The target is archease, a bacterial protein.

Its sequence is: MAGGFELLDHTADVGIRAWGGDAREAFAQAALGLAELMGVRASGPGEVRRIRLEGEDPADLLVGFLNELLYLHETELAGFVRVEVEEVSDRALEAEVELAPLRGPGGGVAVKAATYHQVAVERRPDGAVEVRVYVDV

The starting nanobody, numbered sequentially along its chain, is: EVQLVESGGGLVQAGGSLRLSCVASGITISGRMMAWYRQPPGNERDWVATILFEFTKYADSVKGRFTVSRDNAKNTLYLQMNSLEPEDTATYYCWDYSDQIWGQGTLVTVSS

Computed backbone of the complex, before any changes:
């Protein structure tokens, strides 16, 4: 199943639903959904950064991952060229993110944080993974 | 396949108003982040406004004068432009963040 994401409307929040053939792809698609929502997808070439996180379970890893991306965006004033998730275990995540300077105003939504509200990481019967996460705007 | 078609541009006097339309086909806009950009003559495209669900955001240069909206039943994005100034002269484009596609643009000329 080809990976993808879609944005979700929820009362006072915005959500991201993402999917892929495994958890690595689903998490990468969720990250691209966040970058789209913030209007900070960028074109390369950029500088590669490695991210390693620990968490209690895959849902915790997802929230932590998205919040790390928000942190990098805010502190580096950078857009995301590419996101590749290399590993997602039950308690650890490793990823590479290619960052490039933002060009122009962006035009996206101001995201405060990824939240644990209704966060989900689900395995489909065909082995594909679907995730949902809501962000505070 | 996926197409965005802008219309409603034209010549208007300073202080006047125009409403631009962007009709989408091949996609449903209701769940998508959409934007208006403009390209002044001899310049690069500048971001104007963004809409997602109920959230809207505007460039500082157009705040209070322009309003982005949509009609989901008509699959159409709108840009209401009031109190137009000569500096608003540009080709206006709609943009779909998901498929990363542009429309062909509609020219707005604001005369003194």

Every structure and outcome here is a computed prediction, untested by experiment.

Does Tyr97Phe reduce the binder's predicted affinity for the target? No, affinity seems to increase, and this variant becomes the baseline. In the binder's CDR3, Tyr97 hydrogen-bonds to the backbone of target Gly106. Phenylalanine gives up that bond and rests against target Glu36, Gly39, Gly107 and Gly108. Glycines leave their backbone exposed, which probably suits a flat, nonpolar ring.

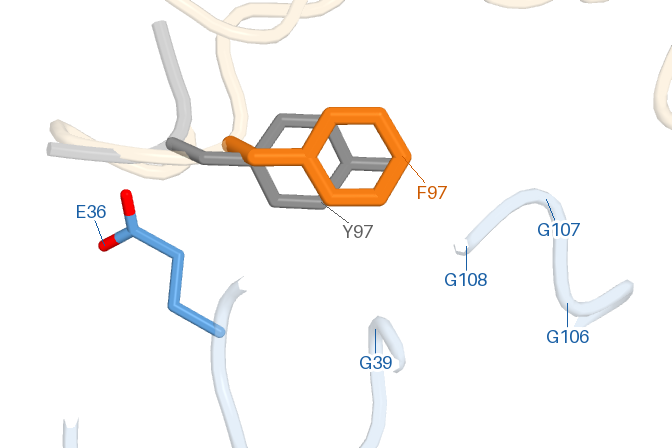
Tyr97Phe beside target Glu36, Gly39 and Gly106 to Gly108, with the old side chain gray, the new one orange and the target blue. In every panel, a dashed line is a polar contact in that particular model; some don't hold up in repeat predictions, and the text doesn't count them.

Would you class Leu52Asp as enhancing, reducing or neutral for predicted affinity? Strongly reducing. Leu52, in CDR2, lies against target Leu7 and Val14, and with aspartate no reliable complex emerges. A charge is probably costly on that greasy patch.

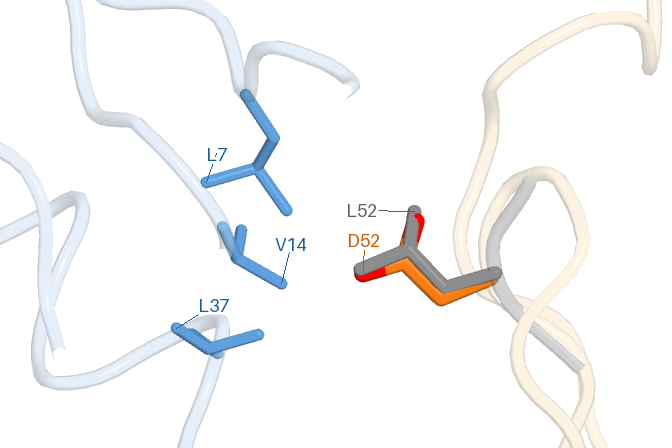
Leu52Asp laid onto the baseline's pose, near target Leu7, Val14 and Leu37.

Does Phe97Glu make the modelled association less stable? Yes, much less, and the binder's placement becomes uncertain. The replacement removes the ring covering the target's glycines and probably brings a negative charge near target Glu36.

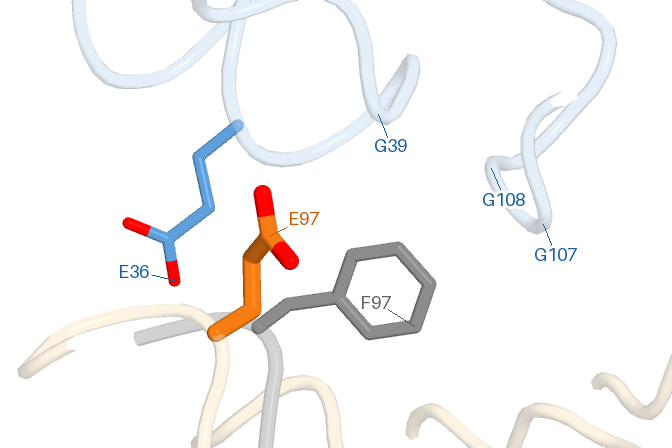
Phe97Glu with target Glu36, Gly39, Gly107 and Gly108.

A quick check on Thr50Leu: predicted gain, loss or wash? A wash, so threonine stays. In CDR2, Thr50 hydrogen-bonds to the backbone of target Gly107. Leucine instead touches target Gly108 and Val109, while binder Lys57 loses its backbone bond to Gly108. The new packing may roughly repay the lost bonds.

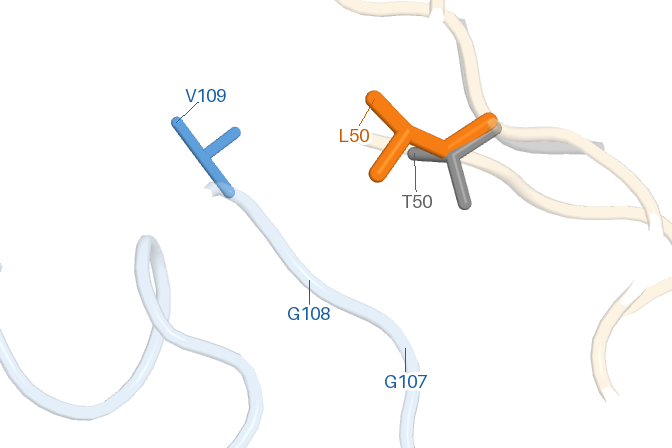
Thr50Leu with target Gly107, Gly108 and Val109.

Does Ser98Val lower the expected affinity? Yes, sharply, leaving no trustworthy pose. In the baseline, this CDR3 serine only grazes target Glu36, so lost contacts hardly explain the drop. A branched, nonpolar side chain may sit badly at this charged spot.

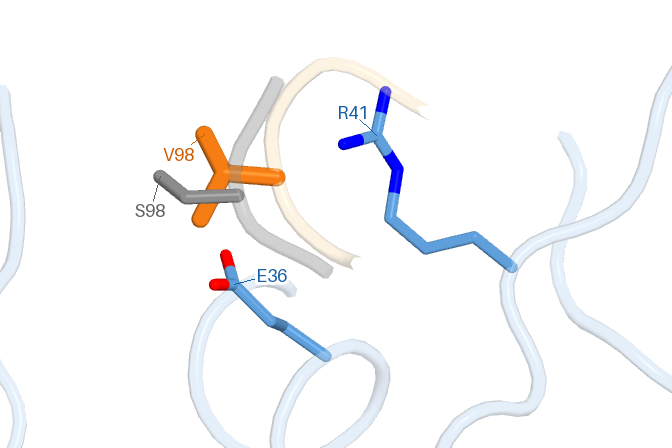
Ser98Val near target Glu36 and Arg41.

Is Met33Arg + Phe55Glu predicted to enhance affinity, reduce it or leave it alone? To reduce it greatly, with no dependable binding position. Met33 in CDR1 leans on target Leu37, and Phe55 in CDR2 on target Val109. Both nonpolar contacts receive a charge, and either replacement could be responsible.

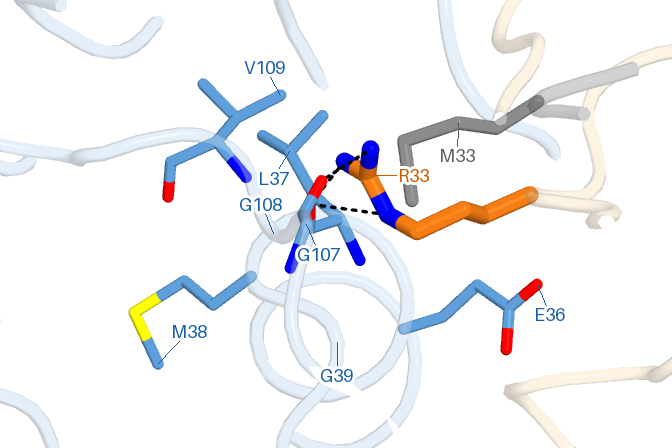
Met33Arg near target Glu36 to Gly39 and Gly107 to Val109.

Does Ser98Lys destabilize the predicted association? No, stability is about the same, and serine stays. Lysine reaches further, lying along target Phe5 and Glu36 and hydrogen-bonding to the Phe5 backbone. Those contacts bring no clear benefit, perhaps because pinning down a flexible chain has its own cost.

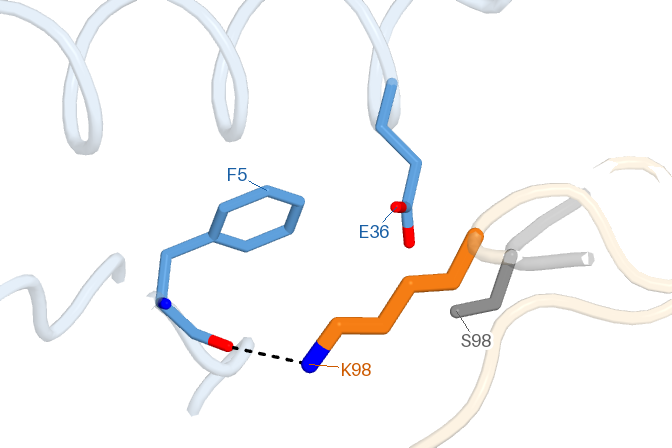
Ser98Lys with target Phe5 and Glu36.

And Thr50Gly: gain, loss or wash? A large predicted loss, with the pose left in doubt. Glycine removes the side chain that bonds to target Gly107. Leucine does without that bond too, so the likelier problem is empty space or a looser CDR2 backbone.

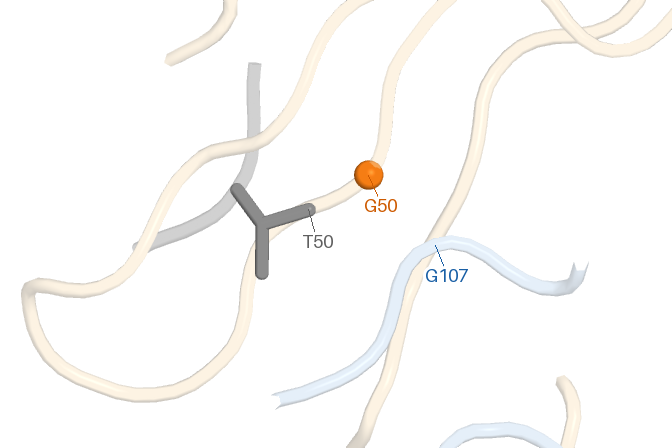
Thr50Gly beside target Gly107.

Does Phe53His weaken predicted binding? No, affinity seems to rise, and the baseline takes on histidine. In CDR2, Phe53 lies across target Leu7, Leu8 and Asp9. Histidine still touches the latter two and hydrogen-bonds to the Leu7 backbone. The backbones of binder Glu54 and Phe55 now bond to target Asp9, and binder Gln100 to the backbone of target Arg41. The smaller ring may let CDR2 settle against this strand.

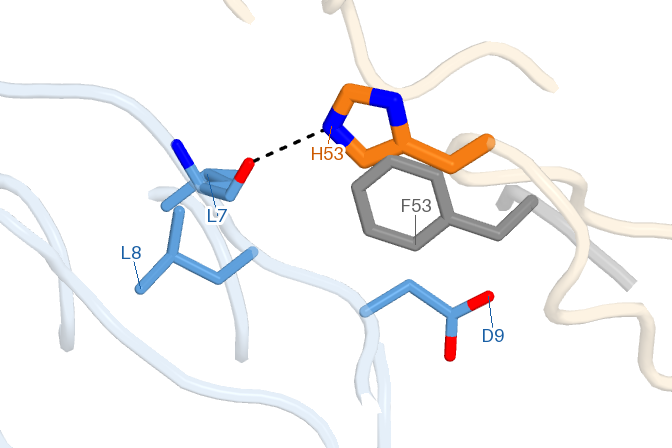
Phe53His with target Leu7, Leu8 and Asp9.

How would you classify His53Ile + Ser98Arg: enhancing, reducing or neutral? Affinity-enhancing in the model, and both replacements enter the baseline. Ile53 drops the bond to target Leu7 but meets target Asp9 through packing and a backbone hydrogen bond. Binder Leu52 also gains contact with Asp9, while binder Tyr37 loses its packing against target Gly106. Arg98 stretches along target Phe5 and forms a salt bridge with Glu36, though it approaches the like-charged target Arg41. The bridge plausibly helps, but neither replacement is tested alone.

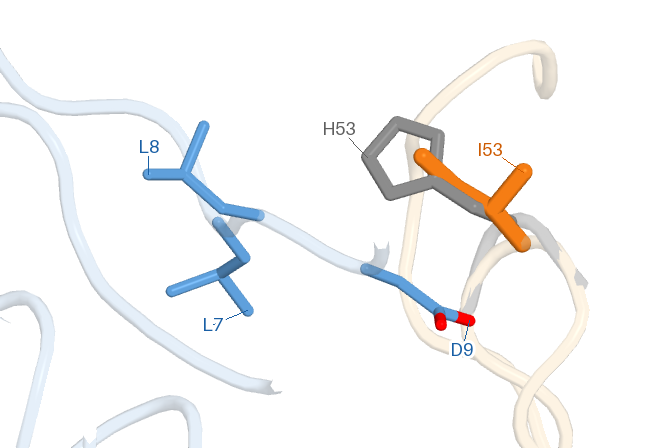
His53Ile with target Leu7, Leu8 and Asp9.

Does Met33Leu + Phe55Tyr make the computed association less stable? No, it becomes more stable, and the pair is carried forward. Leu33 keeps the contact with target Leu37 and adds Val109. Tyr55 retains its backbone bond to target Asp9 and spreads from Val109 onto Val14 and Val137. Fuller coverage of this hydrophobic surface is a likely reason, though the credit cannot be divided.

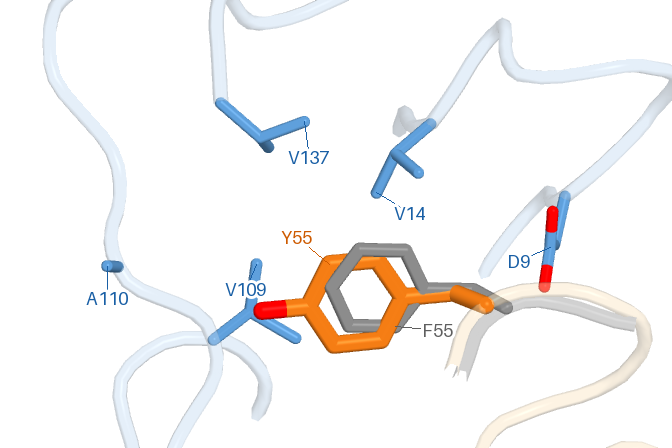
Phe55Tyr with target Asp9, Val14, Val109, Ala110 and Val137.

What about Phe97Trp: gain, loss or wash? A predicted loss, so phenylalanine remains. Tryptophan still touches target Gly39 and Gly107, but trades Gly108 for Gly106. Since tyrosine also trails phenylalanine, this site seems to prefer a compact ring without polar groups.

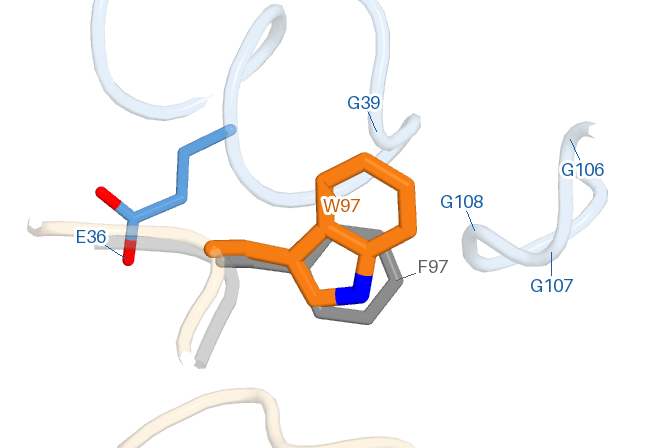
Phe97Trp with target Glu36, Gly39 and Gly106 to Gly108.

Does Leu52Tyr + Glu54Asn reduce the modelled affinity? Yes, it seems to fall steeply. Tyr52 adds packing on target Leu8 and Val14 and bonds to the Leu7 and Leu8 backbones. However, binder Ile53 loses its backbone bond to target Asp9, and binder Tyr55 slips off Val14. Asn54 keeps its backbone bond to Asp9 and removes glutamate's like-charge pairing with it, but loses the bond to the backbone of target Thr11. Crowding by tyrosine or that missing bond could be responsible. Added contacts need not improve an interface.

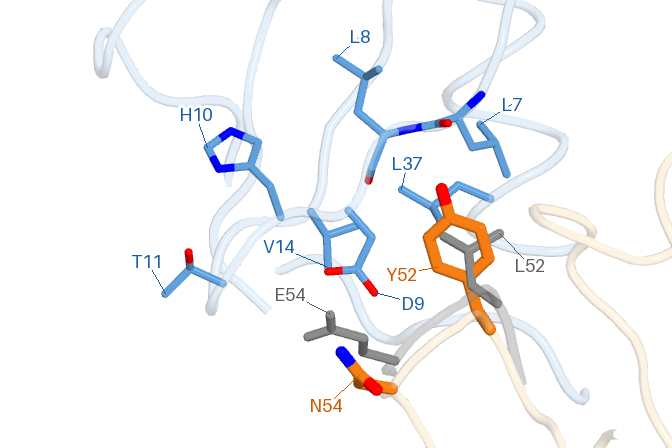
Leu52Tyr + Glu54Asn with target Leu7 to Thr11, Val14 and Leu37.

Where does Thr50Ile + Leu52Gly belong: enhancing, reducing or neutral? Strongly affinity-reducing by prediction, with no convincing arrangement of the complex. Isoleucine cannot make threonine's bond to target Gly107, and glycine strips away the side chain touching target Leu7 and Asp9. The tolerance for leucine at 50 points toward Gly52 as the problem, but isoleucine branches differently and may contribute.

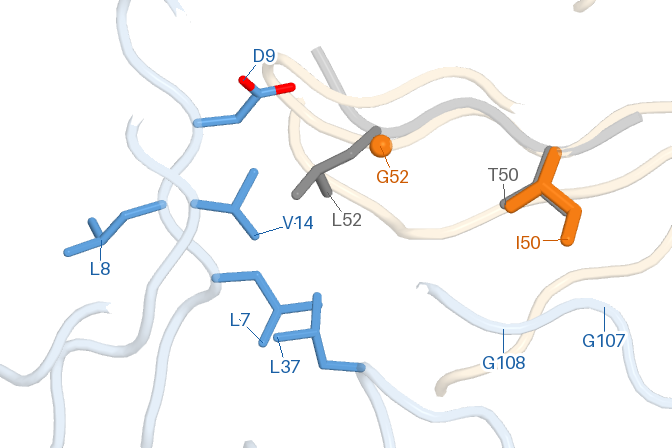
Thr50Ile + Leu52Gly laid onto the baseline's pose, near target Leu7 to Asp9, Val14, Leu37, Gly107 and Gly108.

Does Glu54Asn + Tyr55Lys loosen the predicted association? Yes, considerably. Asn54 hydrogen-bonds to target Asp9 but not Thr11. Lys55 keeps only the contact with target Val109, giving up Val14, Val137 and the backbone bond to Asp9. The binder shifts: its Leu33 moves from target Leu37 to Glu36, and its Tyr37 lets go of target Pro105 and Gly106 as its Trp47 picks up Pro105. The original CDR2 pair may help anchor the whole pose.

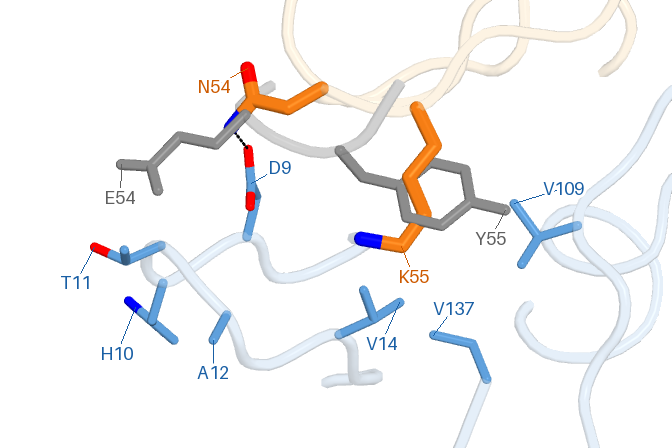
Glu54Asn + Tyr55Lys with target Asp9 to Ala12, Val14, Val109 and Val137.

A quick check on Arg98Glu: gain, loss or wash? A loss in expected affinity, so arginine stays. Glutamate still touches target Glu36, but the salt bridge gives way to like charges side by side, and the contact with target Phe5 disappears. This supports a useful role for arginine's charge and reach.

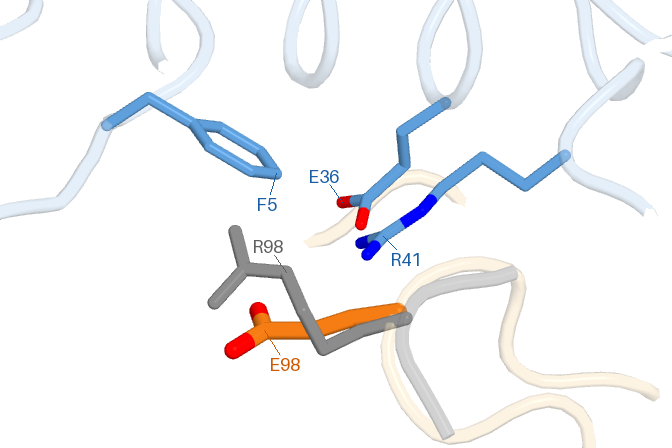
Arg98Glu with target Phe5, Glu36 and Arg41.

Does Glu54Asp + Tyr55Gln reduce predicted affinity? Yes, it seems to drop substantially. Both backbones still bond to target Asp9, but the shorter Asp54 misses target Thr11, and Gln55 abandons target Val14, Val109 and Val137. The Asp9 bonds alone appear insufficient, though the two losses cannot be separated.

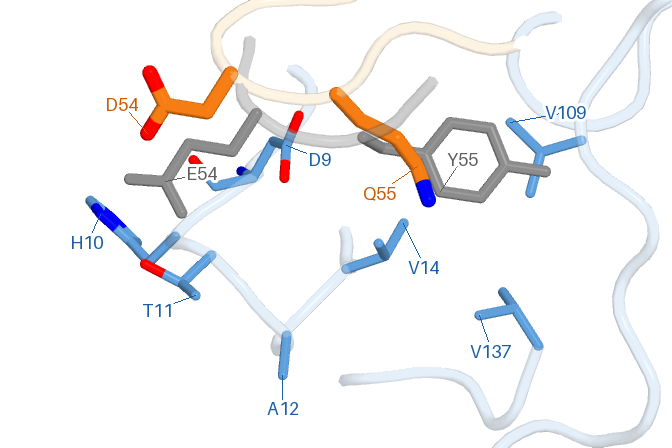
Glu54Asp + Tyr55Gln with target Asp9 to Ala12, Val14, Val109 and Val137.

The best design overall therefore carries Met33Leu + Phe53Ile + Phe55Tyr + Tyr97Phe + Ser98Arg. It is predicted to bind far better than the start, with a confidently modelled interface.

Its sequence is: EVQLVESGGGLVQAGGSLRLSCVASGITISGRLMAWYRQPPGNERDWVATILIEYTKYADSVKGRFTVSRDNAKNTLYLQMNSLEPEDTATYYCWDFRDQIWGQGTLVTVSS

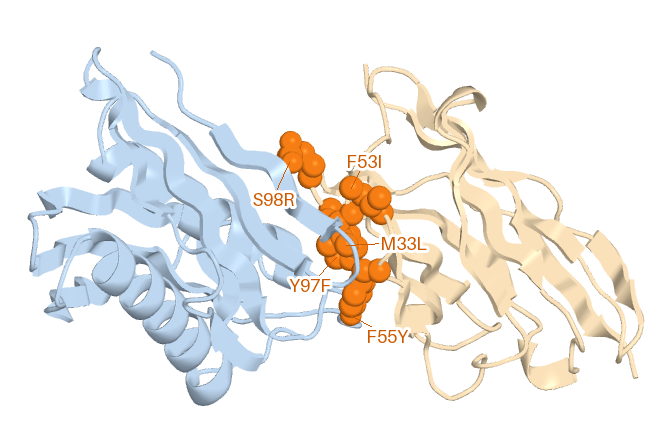
The whole final complex, with the target pale blue, the binder pale orange and side chains that differ from the start as orange spheres.

So what does this target want? The predictions favor nonpolar cover for its hydrophobic surface: binder Leu33 on target Leu37 and Val109, Leu52 on Leu7, and an aromatic ring at 55, best seen with tyrosine, on Val14, Val109 and Val137. Beside it, they favor the binder's backbone at 53 to 55 bonding to target Asp9, with Glu54 also reaching Thr11. Every variant replacing that glutamate fares much worse, though always alongside another replacement.

Against the target's glycine-rich loop, the predictions favor phenylalanine at binder position 97 and a space-filling side chain at 50, either threonine or leucine, supported by framework Tyr37 and Trp47. At 98 they favor a long, positive side chain facing target Glu36 and Phe5, with arginine in the best design and lysine merely matching serine.

They disfavor charges at the binder's nonpolar contacts, glycine where a side chain fills the interface, valine or glutamate at 98, and extra bulk at 97 and possibly 52.